# Substitutions in a minibinder against a PqqD family peptide chaperone

The target is the HPr-rel-A system PqqD family peptide chaperone from Oxalobacteraceae.

Target sequence: MKWRAIAGGSSMRNWGDEYVVYNPLSGDSHLLGLAGGQILLKLQQAPLDSKALMEQLATDWQFDSEQDAIAQIDALLTDLGALALIERA

Starting binder sequence: MKKKFEVDGIEVTKDSEDSAKVYPDGSIILGNRPGTLNIDSKEDFDNFLDKYGVKSLIEVAKAVAAQ

Predicted starting complex, target first:
């Protein structure tokens, strides 16, 4: 299941491990942590599924297992979709 | 309905109750429109960042989530 960032993209800025994201379609600003922010940055570049995201983030994340990482990524993707920051590709 | 408060000299208007979800890696996602920090346009968002900086916007977002 691939996801993509919304049309036109969201404005993103970070300070440390926290991202603030502005959705120009809703006017809402969201606070994301490191994982959510990095996922959204990757999706701004290209549509990806959770496995591809895990592979591209593996060098920056410390995982206990791939299964745990994929489950966490899937949960974050679902929540980002609910916030209208991403959509299914 | 609307409530005003101040964070580090920045006036903030909160429209309704908010929620936040914290993930095991420390990620925080604020809820949808109730409790989301709403900014009328991208220009206002950029102007806020130019005037106050990203750290201040993050602290405002945290304060909105804590209300």
């Amino acid at each position: 299941m691939k996801w993509r960032a919304i049309a036109g993209g969201s404005s993103m800025r970070n300070w440390g491990d926290e991202y603030v994201v502005y959705n120009p379609l809703s006017g809402d600003s969201h606070l994301l942590g490191l994982a959510g922010g990095q996922i959204l940055l990757k999706l701004q570049q290209a549509p990806l599924d959770s496995k591809a995201l895990m592979e591209q983030l593996a060098t920056d994340w410390q995982f206990d297992s791939e299964q745990d990482a994929i489950a966490q990524i899937d949960a974050l993707l679902t929540d980002l979709g609910a916030l209208a920051l991403i959509e299914r590709a | 309905m609307k409530k005003k408060f101040e964070v580090d000299g920045i006036e903030v208007t909160k429209d309704s109750e908010d929620s936040a979800k914290v993930y095991p890696d420390g990620s925080i996602i604020l809820g949808n429109r109730p409790g989301t920090l709403n900014i009328d346009s991208k220009e206002d968002f950029d102007n806020f960042l130019d005037k106050y900086g990203v750290k201040s916007l993050i602290e405002v977002a945290k304060a909105v989530a804590a209300q």

All structures here are modeled, so every effect on binding is a prediction rather than a measurement.

## The binder's strand 4, loops and helices

Design 1 makes the substitution Ile29Lys in binder strand 4. Its parent, the starting binder, has no reliable placement on the target, so the contacts of Ile29 are unknown. Incorporating Ile29Lys is predicted to leave affinity about the same. Lys29 finds no lasting partner, which may explain why its charge adds nothing. The parent stays.

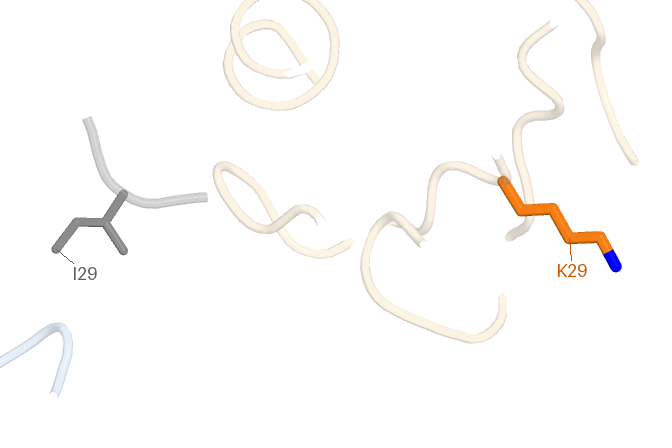
Ile29Lys, with the old side chain gray and the new one orange; target residues, blue in close-ups, are too distant to appear here. Throughout, dashed lines are the polar contacts of just the one model drawn; the discussion ignores those that don't recur across predictions.

Design 2 pairs Ile39Phe, in a loop, with Val54Pro, in helix 2; neither old residue has assignable contacts. With both in place, the parent is expected to be roughly matched as a binder. Phe39 rests against target Tyr22 and Ser29 and forms a backbone hydrogen bond with target Gly27, while Pro54 only grazes target Arg13 and Asn14. These contacts bring no evident advantage, and neither substitution is kept.

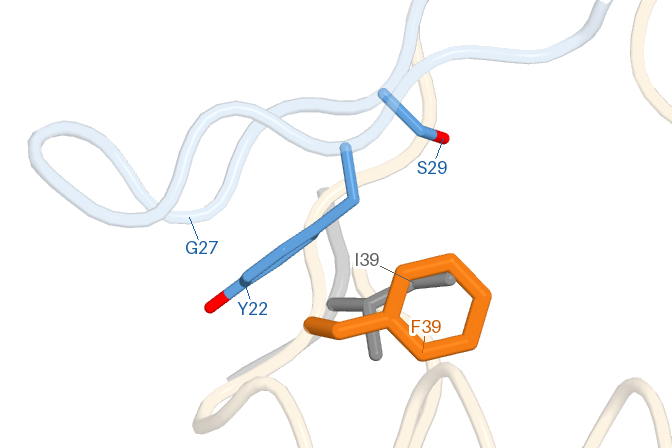
Ile39Phe with target Tyr22, Gly27 and Ser29.

Design 3 combines the loop substitution Arg33Leu with Phe45Val in helix 1, again without known parent contacts. Predicted target engagement is reduced relative to the parent. This design cannot be placed reliably either, so contacts offer no explanation, and both substitutions are dropped.

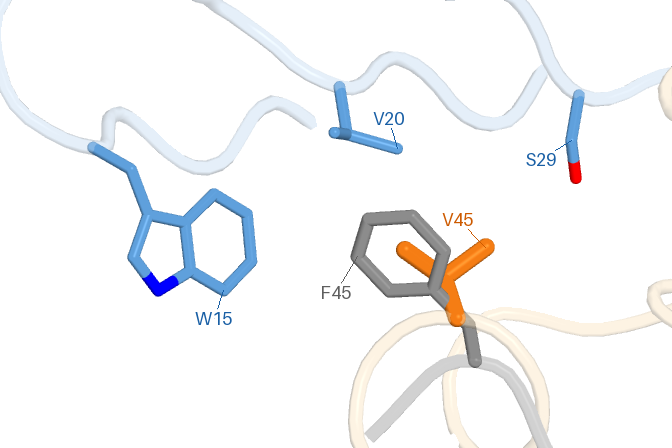
Phe45Val, overlaid on the new pose, with target Trp15, Val20 and Ser29.

Design 4 lengthens two acidic side chains whose contacts are likewise undefined, through Asp40Glu in a loop and Asp46Glu in helix 1. The predicted change in binding is an increase. The Glu40 backbone hydrogen-bonds to target Tyr22, and Glu46 forms a salt bridge with target Arg13. An extra methylene plausibly helps the carboxylate reach the arginine, though neither substitution is tested alone. Both pass into the new parent.

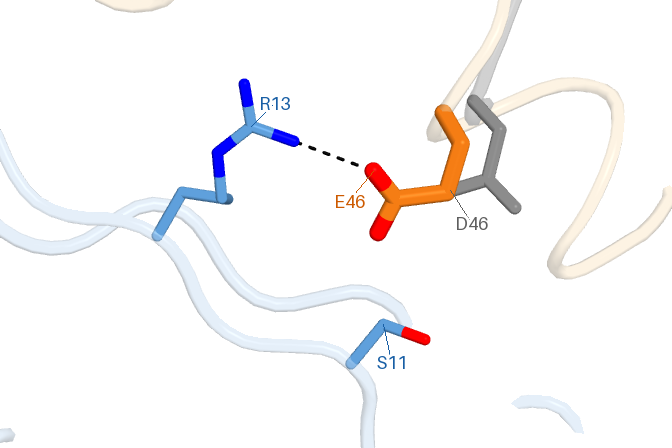
Asp46Glu with target Ser11 and Arg13.

## Around target His30 and Leu31

Design 5 introduces Gly26Val in strand 4 and Ile58Tyr in helix 2. Binder Gly26 just brushes target Leu31, while Ile58 lies against target Trp15, Glu18 and Leu31. Incorporating the pair is predicted to reduce affinity. Val26 has no stable contact, Tyr58 meets target Val20 and Leu31, and the binder shifts. Among other rearrangements, binder Gly35 replaces Ile28 as the backbone partner of target Leu31, and binder Arg33 replaces Tyr23 against target Leu83. Added bulk at either site may force the move. The parent stays.

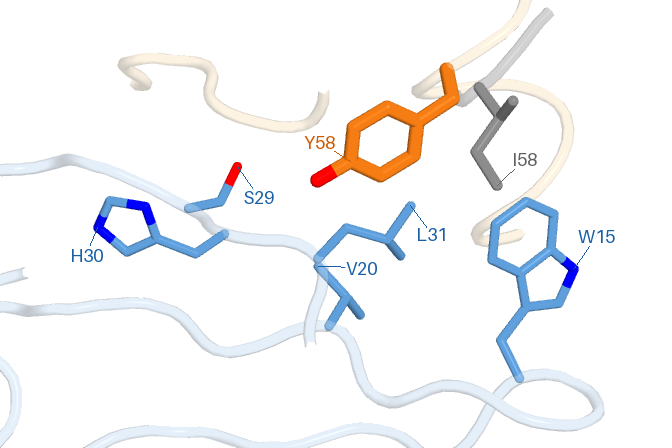
Ile58Tyr, overlaid on the new pose, with target Trp15, Val20, Ser29, His30 and Leu31.

Design 6 makes Ala61Trp in helix 2, where the alanine touches target Leu31. If this substitution goes ahead, the parent is expected to remain the better binder. The model no longer settles on a binding position, suggesting that an indole ring does not fit where a methyl group did.

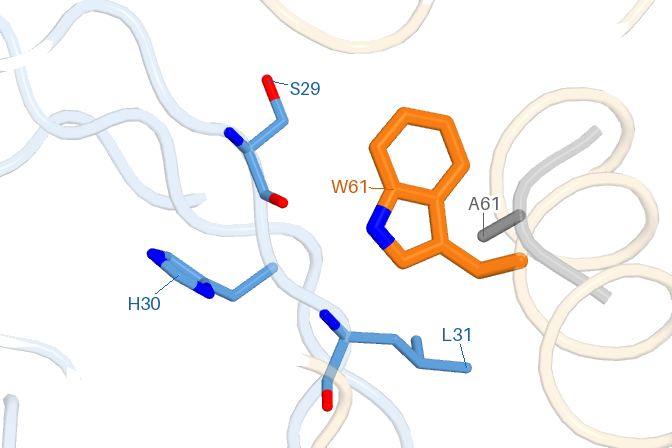
Ala61Trp with target Ser29, His30 and Leu31.

Design 7 makes Ile28Val in strand 4. Binder Ile28 both leans on target Leu31 and shares a backbone hydrogen bond with it. The computed effect is weaker target engagement than the parent's, and no dependable pose remains. Valine offers the same backbone groups, so the extra carbon of isoleucine probably supplies packing that steadies the strand. Ile28 is retained.

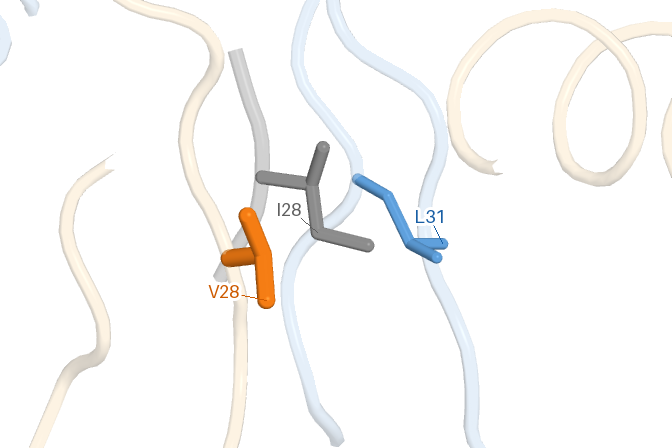
Ile28Val, overlaid on the parent's pose, with target Leu31.

Design 8 makes Ile29Thr, next along the strand, where the isoleucine contacts target Asp28, His30 and Leu83. Binding is predicted to increase. Thr29 stays against target Asp28 and His30 and adds a hydrogen bond to the histidine. Elsewhere, binder Val54 moves from target Asn14 to Val20, while binder Leu30 and Leu49 lose packing on target Ser29 and Val20, respectively. Threonine keeps a branched shape while offering a hydroxyl, which likely suits these polar neighbors. This design becomes the parent.

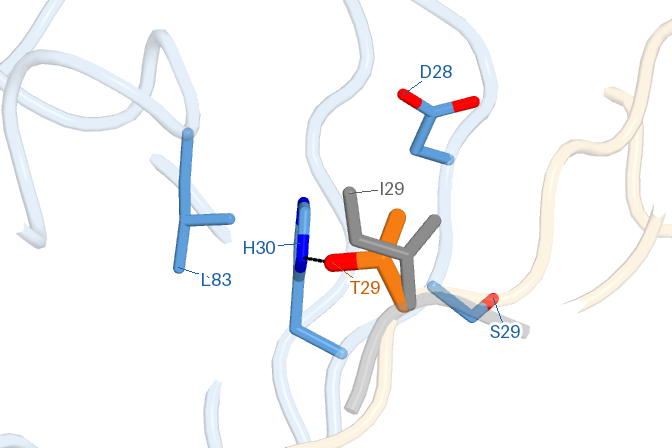
Ile29Thr with target Asp28, Ser29, His30 and Leu83.

Design 9 applies Ile28Val to the new parent, in which Ile28 still packs and pairs its backbone with target Leu31. Incorporating it is predicted to reduce affinity sharply. Val28 holds no persistent contact, binder Ser27 leaves target Leu32, and binder Val54 leaves target Val20. The shorter side chain again seems to loosen more than its own site, and it is discarded.

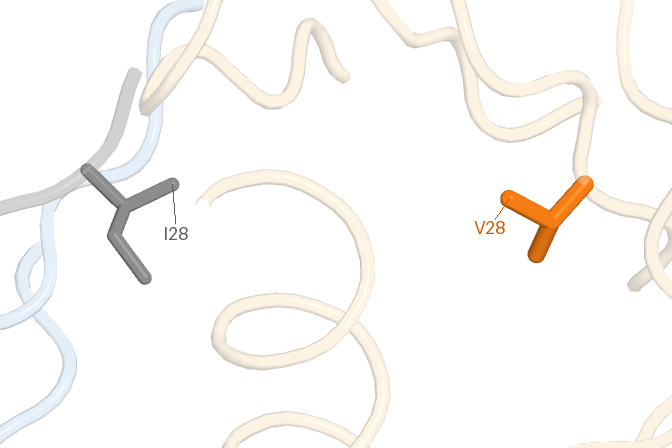
Ile28Val, overlaid on the new pose, with no target residue near enough to draw.

## Around target Tyr22 and Gly27

Design 10 makes Ile39Leu in a loop, where the isoleucine sits against target Tyr22. If it goes ahead, the design is expected to bind about as well as the parent. Leu39 engages target Tyr22 through a backbone hydrogen bond instead, and binder Leu49 and Val54 gain contact with target Val20 and Asn14, respectively. The exact hydrophobic shape here appears to matter little. The parent keeps Ile39.

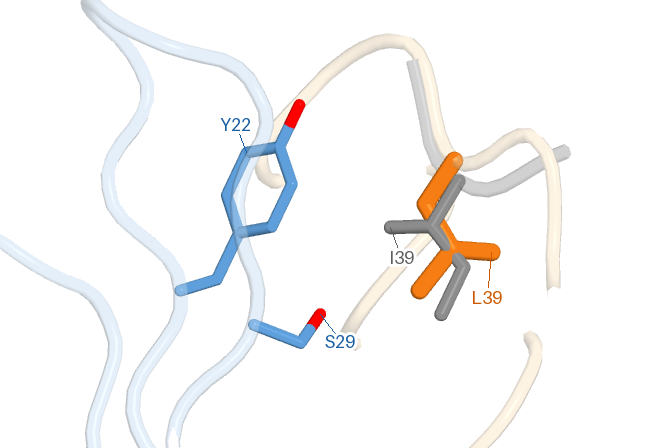
Ile39Leu with target Tyr22 and Ser29.

Design 11 makes Asn32Leu in strand 4, where the asparagine touches target Gly27. Predicted target engagement is greatly improved relative to the parent. Binder Leu32 forms a backbone-to-backbone hydrogen bond with target Ser29. In strand 3, binder Lys21 gains a salt bridge with target Asp79, and binder Tyr23 moves from target Leu83 to Leu76. Binder Asp25 no longer sits near the like charge of target Asp79, though binder Ser27 loses contact with target Leu32.

Because the new hydrogen bond uses only backbone atoms, leucine probably acts indirectly, favoring an extended strand that seats the sheet with better-matched charges. The substitution is carried forward.

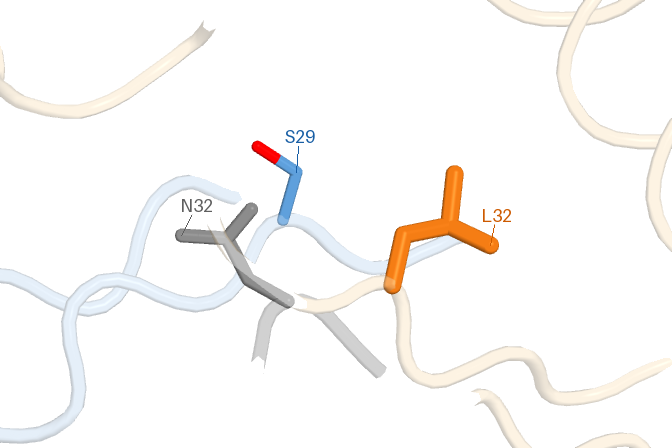
Asn32Leu, overlaid on the new pose, with target Ser29.

## Along the target's strands

Design 12 makes Val54Gln in helix 2, where the valine nestles against target Arg13, Asn14 and Trp15. The predicted change in binding is a decrease. Gln54 contacts target Trp15 and Val20 and hydrogen-bonds to target Glu18, while binder Lys62 comes off target Leu31. The new bond may not repay the cost of placing an amide against a partly hydrophobic patch. Val54 stays.

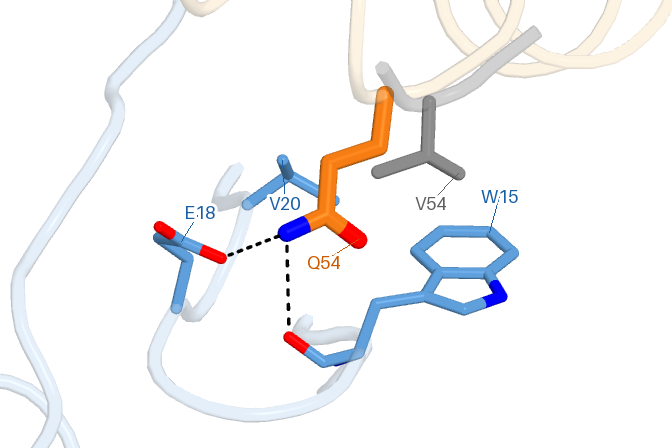
Val54Gln, overlaid on the new pose, with target Trp15, Glu18 and Val20.

Design 13 makes Leu49Phe in helix 1, where the leucine lies along target Arg13. Incorporating Leu49Phe is predicted to lower affinity. The ring meets target Val20 instead, and at target Leu31 binder Ile28 gains packing while Lys62 loses it. The larger, rigid side chain may disturb how the helices sit. It is not kept.

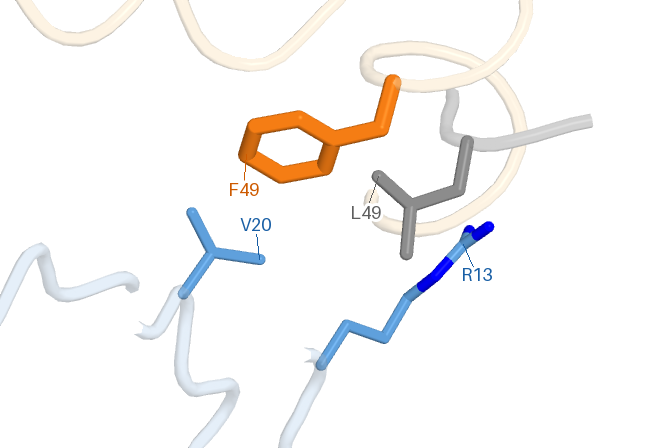
Leu49Phe with target Arg13 and Val20.

Design 14 combines Leu32Asn in strand 4 with Lys62Arg in helix 2. Binder Leu32 pairs its backbone with target Ser29, and Lys62 forms a salt bridge with target Glu18 while touching target Leu31. If both go ahead, the parent is expected to be by far the better binder. Arg62 preserves the salt bridge, but Asn32 disengages, the pose moves, and binder Lys21 and Tyr23 lose target Asp79 and Leu76, respectively. This undoes gains from design 11 and so points to position 32, although Arg62 may contribute. Both are dropped.

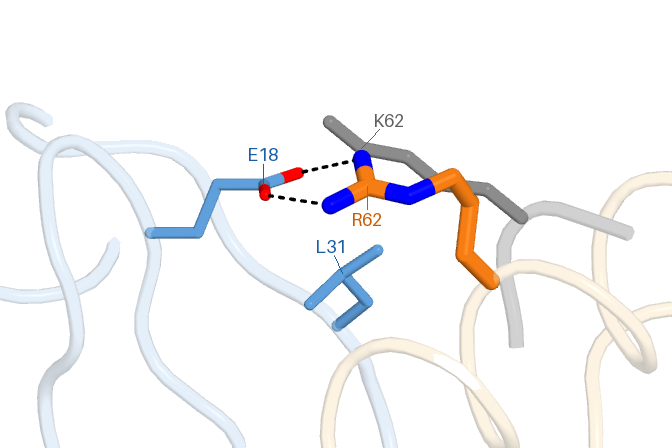
Lys62Arg with target Glu18 and Leu31.

Design 15 joins Leu30Tyr in strand 4 with Lys42Glu in helix 1. Binder Leu30 hydrogen-bonds through its backbone to target His30 and Leu31 and packs against the latter; Lys42 rests on target Tyr22. Computed target engagement falls far below the parent's. Tyr30 has no lasting contact, and the same links to target Asp79 and Leu76 disappear. Glu42 still touches target Tyr22 and adds hydrogen bonds to it and to target Ser11, while binder residues 36 to 38 meet target Asp28, Ser29 and Ser26. A bulky tyrosine could unseat the strand, but its effect cannot be separated from the charge reversal. The parent stays.

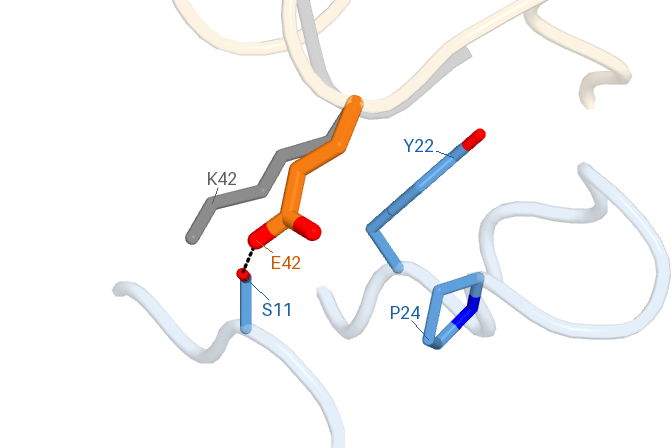
Lys42Glu with target Ser11, Tyr22 and Pro24.

Design 16 pairs Phe45Ser in helix 1 with Lys62Arg. Binder Phe45 spans target Ser11, Val20, Val21 and Tyr22, and Lys62 engages target Glu18 and Leu31. The predicted change in binding is a large decrease, with no reliable placement left. Serine probably cannot fill the space the ring leaves, though neither substitution is isolated. Neither is kept.

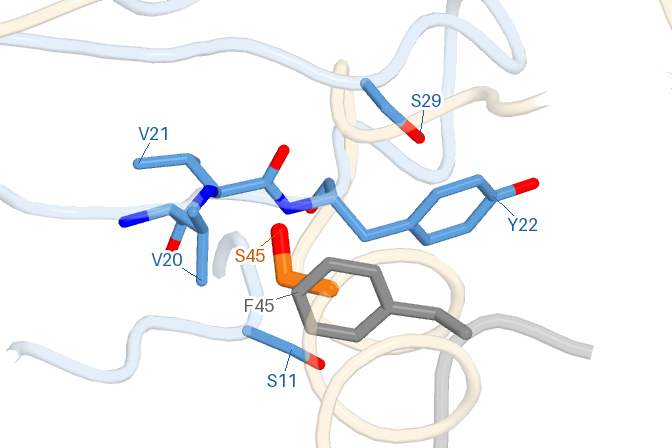
Phe45Ser, overlaid on the parent's pose, with target Ser11, Val20, Val21, Tyr22 and Ser29.

## The whole interface

The best design overall is design 11, which carries Ile29Thr, Asn32Leu, Asp40Glu and Asp46Glu. It has a confidently modeled interface and is predicted to bind far better than the start, although Thr29 and Glu40 no longer feature among its contacts.

Final binder sequence: MKKKFEVDGIEVTKDSEDSAKVYPDGSITLGLRPGTLNIESKEDFENFLDKYGVKSLIEVAKAVAAQ

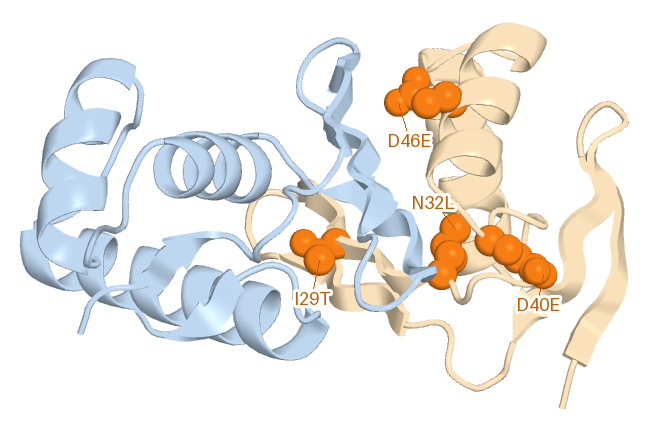
The final complex, with the target pale blue, the binder pale orange and side chains that differ from the start as orange spheres.

The predictions favor a binder whose strand 4 pairs with the backbone of target Ser29 and Leu31, using leucines at binder positions 32 and 30. Threonine is preferred to isoleucine at 29, and isoleucine to valine at 28 in both parents tested. Beside this strand, binder Lys21 and Tyr23 offer a positive charge and a hydrogen bond to target Asp79, and binder Arg33 pairs with target Asp28.

On the helices, the models favor hydrophobic packing bordered by complementary charges. Aromatic Phe45 covers target Val20 and Tyr22, while aliphatic Leu49, Val54, Leu57 and Ile58 together cover target Arg13, Trp15, Val20 and Leu31. Binder Glu46 and Lys62 form salt bridges with target Arg13 and Glu18, respectively.

The predictions disfavor large aromatics at binder positions 49 and 61, and amide side chains at 32 and 54. Paired substitutions also caution, less directly, against enlarging 26, 30 or 58 and against shrinking 45. A new hydrogen bond is not enough to improve predicted binding when it comes with lost strand pairing or disturbed helix packing.